Designing a minibinder for a DUF2922 protein

A surface that mixes oily side chains, charged groups and exposed backbone poses an awkward chemical problem. A binder has to displace water from the oily parts without leaving the polar ones stranded. This site on a DUF2922 domain-containing protein from Candidatus Epulonipiscium sp. is such a surface.

Target sequence: MEKKILQMIFKTQDGSAMTLSLGDLKENLTESEISTVMDEIVAKRLFASNKGAVAAKDKARFVTQTVEEIAI

The starting binder has 88 residues and four helices: SRRMLRKLRQAAALAAVAVRLGLRGTVEQALRAFRRARRRAEEEGEEIDLDDDFDPDEFERFLEDYLRNPSERARRRAERYLDLLAEQ

This is the structural model for those sequences.
């Protein structure tokens, strides 16, 4: 079984990182769609951490987890 | 409290982002989180006023409708919700 998640990584005002993880990817997302949403998150100040408001996008990546059960 | 309303705003924002990206499973989880945050605010007597034009009942129905029948139009409507949730 494979699960694929999107990590959207931002820099906060103090220079730390904040990650939004969204799971259950069933469709292909384009770089443009992800970048546009990340820009919107920054511009609209939709999220903050204890290290301050999200100030800039940094990077995005897919993380894939494969689960294989062993018959016992 | 202002902290509780901020958490509610961020839960709504996450749900709308999930709709924008077409992440159906994340929308379901985000709807549950939004409902939980809303109940906690109401239990503490907080008046839910995230924006003059933001109606939490209509927002929950929007998410439920998306889960029943995902559409590209819903993705564009989610963008408008993100505008309403924006901090000034």
């Amino acid at each position: 079984m494979e699960k694929k998640i999107l990590q959207m990584i931002f820099k906060t005002q103090d220079g730390s990182a904040m990650t939004l993880s969204l799971g259950d990817l069933k469709e292909n997302l384009t770089e443009s769609e992800i970048s546009t949403v990340m820009d919107e998150i920054v511009a609209k100040r939709l999220f903050a951490s204890n290290k301050g408001a999200v100030a800039a996008k940094d990077k995005a990546r897919f993380v894939t987890q494969t689960v294989e059960e062993i018959a016992i | 409290s202002r902290r509780m309303l901020r958490k509610l705003r961020q839960a709504a924002a996450l749900a709308a982002v999930a709709v924008r990206l077409g992440l159906r499973g994340t929308v379901e989880q985000a709807l549950r989180a939004f409902r939980r945050a809303r109940r906690r605010a109401e239990e503490e007597g907080e008046e839910i006023d995230l924006d003059d034009d933001f109606d939490p009942d209509e927002f929950e129905r929007f998410l439920e409708d998306y889960l029943r029948n995902p559409s590209e139009r819903a993705r564009r409507r989610a963008e408008r919700y993100l505008d309403l949730l924006a901090e000034q």

All structures and binding effects here come from computation, and none is a laboratory measurement. Each candidate is compared with the parent sequence, the best design so far, and its substitutions carry forward only if it does better.

What happens with G25K and T26E in the binder's second helix?

Prediction: Affinity stays about level in silico. E26 keeps threonine's hydrogen bond to the backbone of target G23 and adds contact with target L22. K25 finds no stable partner, where glycine grazed target D24. The added contact brings the pair no net benefit.

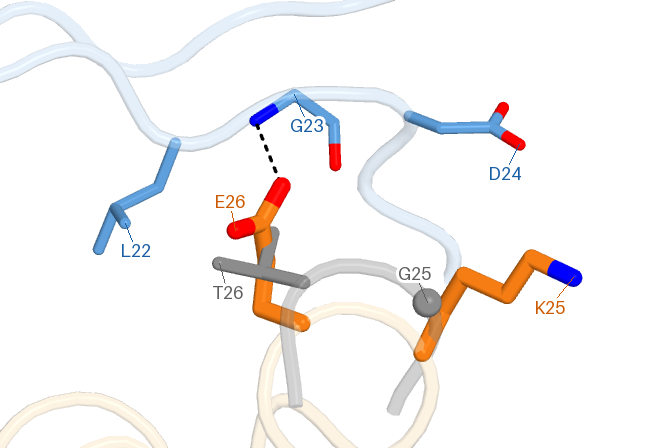
T26E and G25K near target L22, G23 and D24, with old side chains gray, new ones orange and target residues blue. The close-ups each come from a single predicted structure, whose polar contacts are dashed; the description keeps to bonds found in a majority of the models.

How do F62E in helix 3 and R75E in helix 4 fare?

Prediction: This candidate underperforms in silico. Position 62 has no lasting target contact either way, while position 75 loses its faint contact with target E27 and E33. Reversing a positive charge near those acids may be unfavorable, but the pair does not isolate that effect.

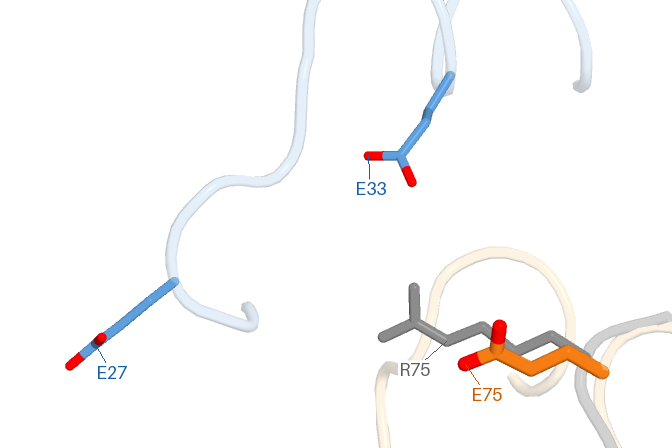
R75E with target E27 and E33.

What about A13L in helix 1 with R80E in helix 4?

Prediction: The predicted affinity falls. Leucine meets the same target residues as alanine, L46 and F47, and position 80 stays off the interface. Despite some gains elsewhere, binder A86 and E87 lose hold of target K44. The larger side chain may shift how the binder sits, though R80E could also contribute.

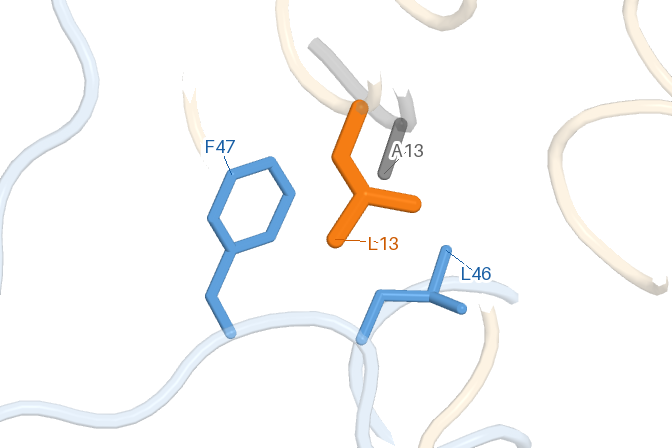
A13L beside target L46 and F47.

What do Q10N in helix 1 and A37L in helix 2 do?

Prediction: The predicted affinity rises, and both substitutions enter the parent sequence. Asparagine, one carbon shorter than glutamine, still lies against target F47 and adds a hydrogen bond to the backbone of target A48. Binder R6 also gains contact with target A48 and S49. The new bond is a plausible cause, but binder L37, which has no regular target contact, might help through the fold.

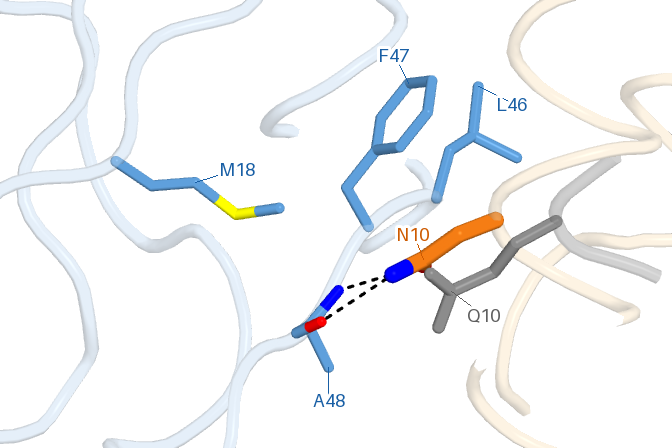
Q10N among target M18, L46, F47 and A48.

How does the binder respond to E79F in helix 4 and A86R just beyond it?

Prediction: It underperforms the parent sequence in silico. F79 exchanges a glancing contact with target K44 for one with target E40, while R86 rests on target K44 as alanine did. An oily ring beside an acid and an arginine beside a lysine both look like poor matches.

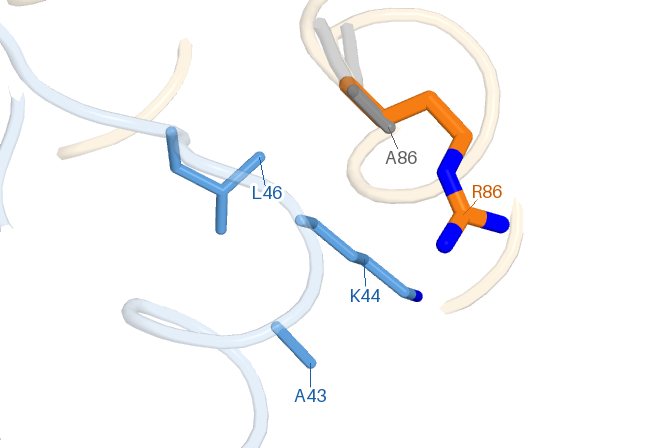
A86R near target A43, K44 and L46.

What follows from N10F alone, in helix 1?

Prediction: Computed affinity falls. Phenylalanine still touches target F47, but its ring cannot supply the hydrogen bond to the target A48 backbone. Binder R6 also loses target A48 and S49, and binder L14 loses target F47. This position appears to suit a small polar group better than a bulky aromatic one.

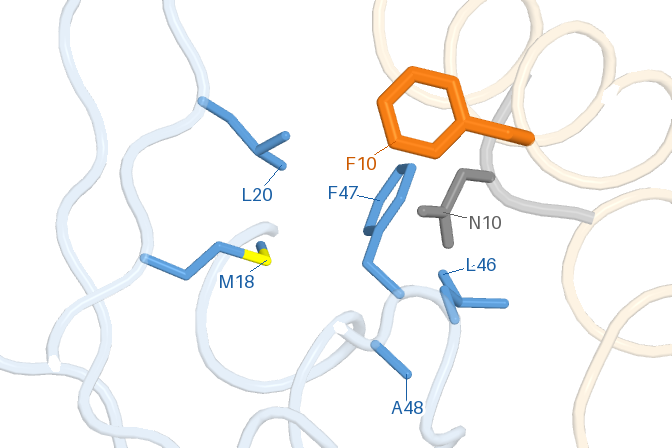
N10F with target M18, L20, L46, F47 and A48.

What if L23Y, in the loop after helix 1, accompanies L82F in helix 4?

Prediction: There is little change in predicted affinity. Tyrosine keeps target L22 and L25 and also reaches target L6, G23, D24 and L29. F82 touches target E40 as well as L46. However, the salt bridge from binder R20 to target E40 disappears, as does binder L21's backbone hydrogen bond to target K26. These polar losses may cancel the wider packing.

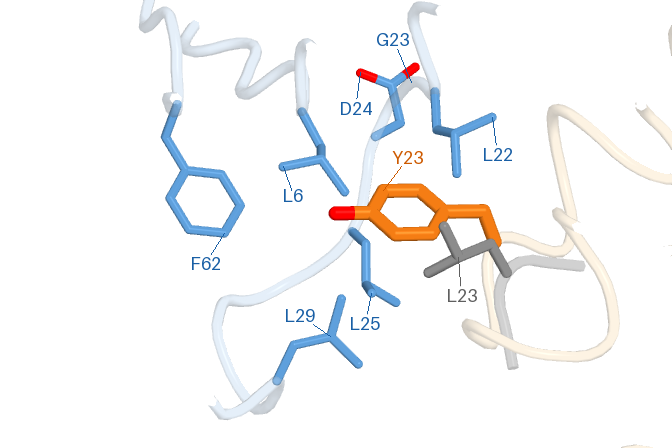
L23Y among target L6, L22, G23, D24, L25 and L29.

How do R9K and V17A play out in helix 1?

Prediction: The pair underperforms in silico. K9 gains a hydrogen bond to the target R45 backbone and firmer contact with target L46. Yet where V17 nestled among target V37, I41 and F47, alanine only skims V37. Underfilling this hydrophobic patch probably costs more than the lysine adds.

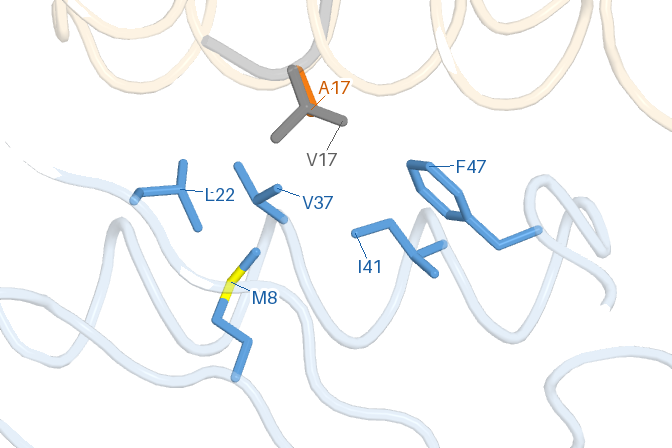
V17A facing target M8, L22, V37, I41 and F47.

What is the effect of Q29R in helix 2 with D83G in helix 4?

Prediction: Modelled affinity holds steady. Position 29, previously without a partner, forms a salt bridge with target D24. Glycine at 83 gives up a salt bridge with target K44 and also removes an acid from beside target E40. Trading one ion pair for another may leave the balance even.

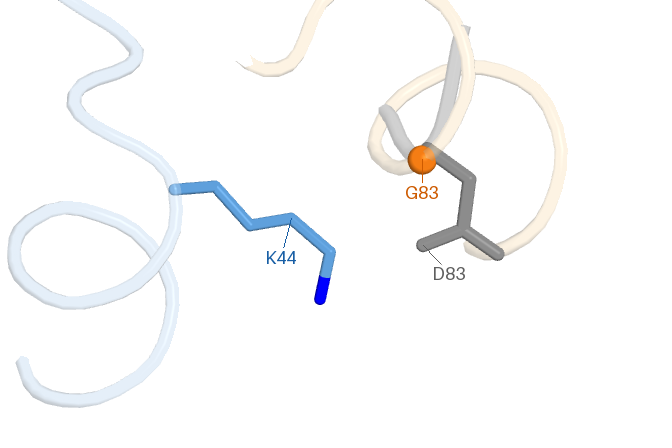
D83G beside target K44.

What does G25K in helix 2 do by itself?

Prediction: It roughly matches the parent sequence in silico. Lysine leans against target D24, which glycine only brushed, but no salt bridge appears. Binder L21 meanwhile loses its links to target K26 and E33. Placing opposite charges near each other evidently does not guarantee a gain.

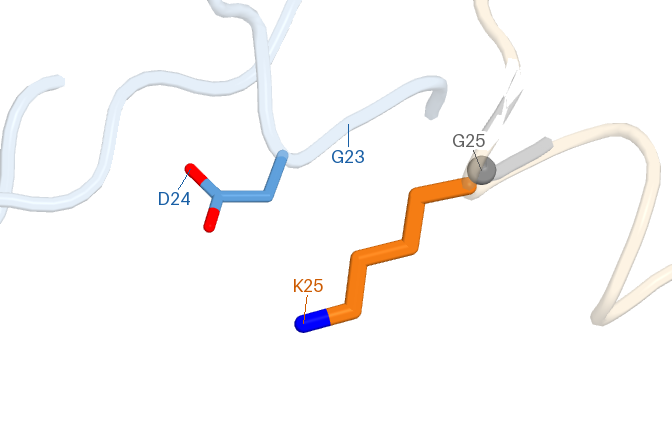
G25K next to target G23 and D24.

How about G22D and L23W in the loop after helix 1?

Prediction: The predicted affinity falls sharply. D22, like glycine, hardly reaches target K26. Tryptophan extends beyond target L22 and L25 to L6, K26 and L29, but binder V17 loses target I41 and F47, and binder L21 loses target L29. The large ring may pry helix 1 away, or the loop may need glycine's flexibility.

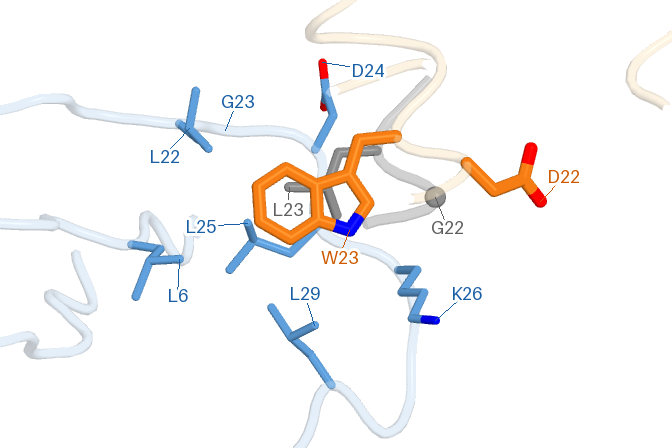
L23W and G22D near target L6, L22, L25, K26 and L29.

What comes of L23V in that loop together with L85Y in helix 4?

Prediction: This candidate underperforms by a wide margin in silico. Valine retains target L22 and L25, and Y85 remains peripheral, brushing target K44 as well as L46. Binder L21 loses its backbone hydrogen bond to target K26, but so do some neutral candidates. The contacts do not explain so large a drop.

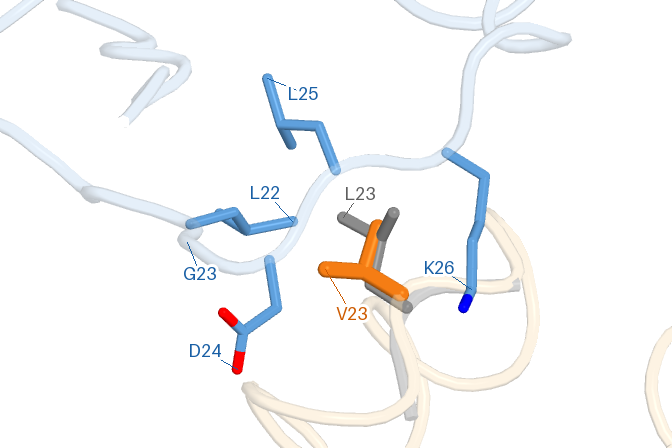
L23V alongside target L22 through K26.

How does F62E in helix 3 fare alone?

Prediction: It outperforms the parent sequence in silico and is kept. Neither side chain engages the target, and binder L82 even loosens its contact with target L46, so the interface offers no explanation. The result points toward R75E as the liability in the earlier pair, although the parent sequence has since changed.

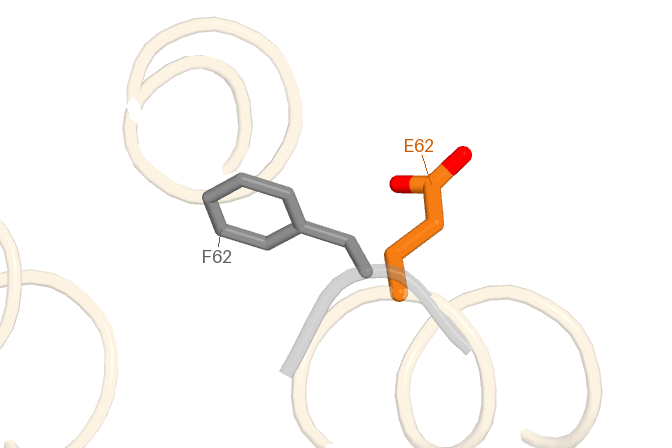
F62E on the binder, with no target residue near enough to show.

What happens with L21M in helix 1 and L82I in helix 4?

Prediction: Computed affinity is essentially unchanged. Methionine preserves the backbone hydrogen bond to target K26 and the packing with target L29 and V37, but drops target E33. I82 firms up light contacts with target E40, K44 and L46, while binder V17 loses target V37. These conservative swaps seem only to redistribute contact.

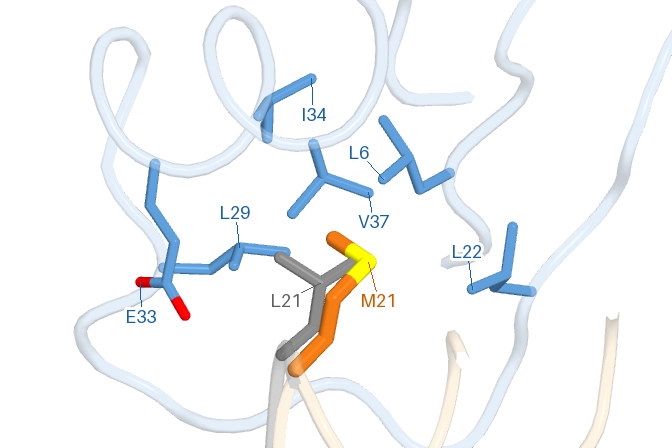
L21M among target L6, L22, L29, E33, I34 and V37.

What does R20N do in helix 1?

Prediction: A steep fall in predicted affinity follows. Arginine forms a salt bridge with target E40, which the short, neutral asparagine scarcely reaches. This lone substitution suggests that length and positive charge matter here. The L23Y and L82F candidate loses the same bridge without a net cost, perhaps because it keeps the arginine and adds packing.

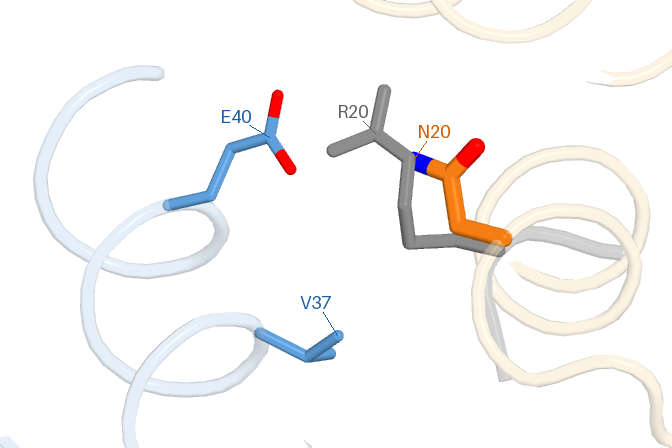
R20N opposite target V37 and E40.

Does L14F in helix 1 make a difference?

Prediction: The candidate is on a par with the parent sequence in silico. Phenylalanine maintains leucine's contact with target F47 and also reaches target L22. There seems to be room for a larger hydrophobic side chain here, but no clear reward for it.

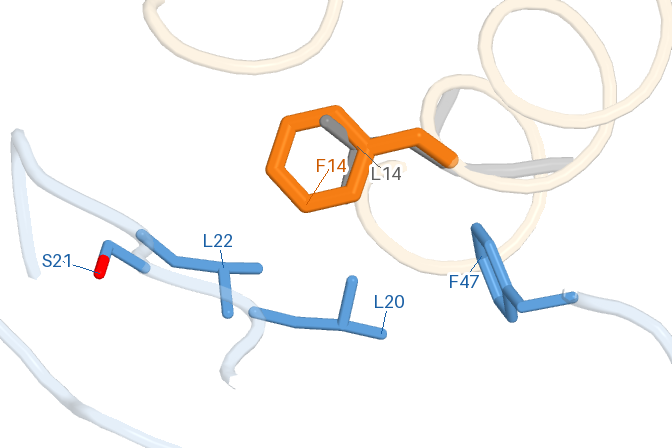
L14F near target L20, S21, L22 and F47.

What about V17E, also in helix 1?

Prediction: Modelled affinity falls a long way. Glutamate still meets target V37 and I41 and trades target F47 for L46, but it brings a negative charge into oily surroundings, close to target E40. Stripping water from that charge and holding it near another acid are both likely to be costly.

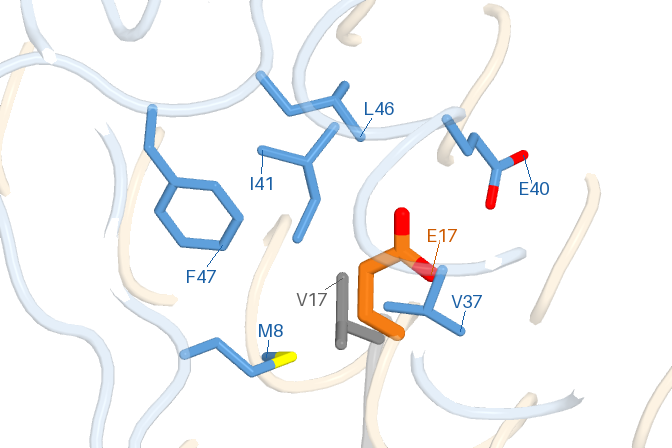
V17E among target M8, V37, E40, I41, L46 and F47.

How do T26E and Q29R behave together in helix 2?

Prediction: The predicted affinity rises, and both substitutions are kept. E26 retains contact with target L22 and the hydrogen bond to the target G23 backbone, and now also fits against G23. It sits near the like charge of target D24, but R29 forms a salt bridge to that acid, which glutamine did not engage. Each substitution appears earlier in a neutral pair, so they may cooperate, with arginine offsetting the repulsion.

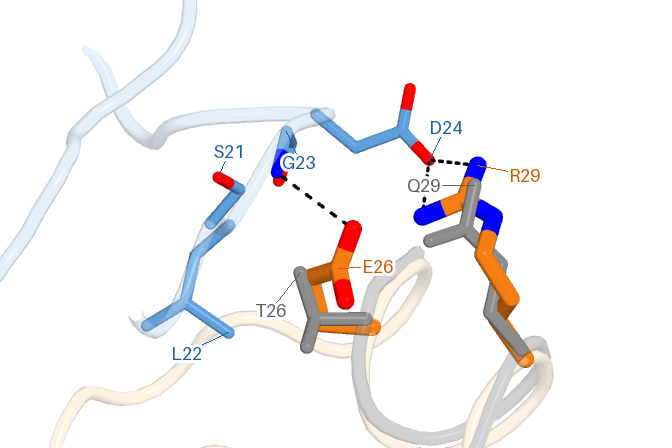
T26E and Q29R beside target S21, L22, G23 and D24.

The best design carries Q10N, T26E, Q29R, A37L and F62E. It far outperforms the starting binder in silico, and its interface is modelled with confidence.

Final sequence: SRRMLRKLRNAAALAAVAVRLGLRGEVERALRAFRRLRRRAEEEGEEIDLDDDFDPDEFERELEDYLRNPSERARRRAERYLDLLAEQ

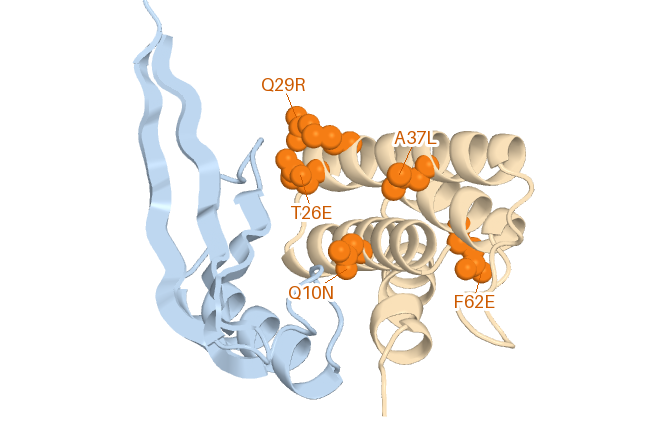
The final complex, with the target pale blue, the binder pale orange and side chains that differ from the start as orange spheres.

The predictions favor a binder whose first helix presents a hydrophobic face of modest bulk. Binder A13, L14, V17 and L21, with L23 in the next loop, cover target L22, L25, L29, V37, I41, L46 and F47. Valine is the best residue tried at 17. Phenylalanine at 14, methionine at 21 and tyrosine at 23 appear tolerated, without a clear gain.

Around that face, they favor well-placed polar partners: a short amide at binder position 10 for the target A48 backbone, arginine at 20 for target E40, and binder E26 with R29 for target G23 and D24. Binder D83, A86 and E87 hold the edge at target K44. Binder L37 and E62 belong to the favored design without engaging the target directly.

They argue most directly against an acid at binder position 17, a short neutral residue at 20 and an aromatic ring at 10. Paired substitutions also cast doubt on extra bulk at 13, alanine at 17, and tryptophan or valine at 23. Added contact tends not to raise predicted affinity when it displaces the packing and polar bonds already in place.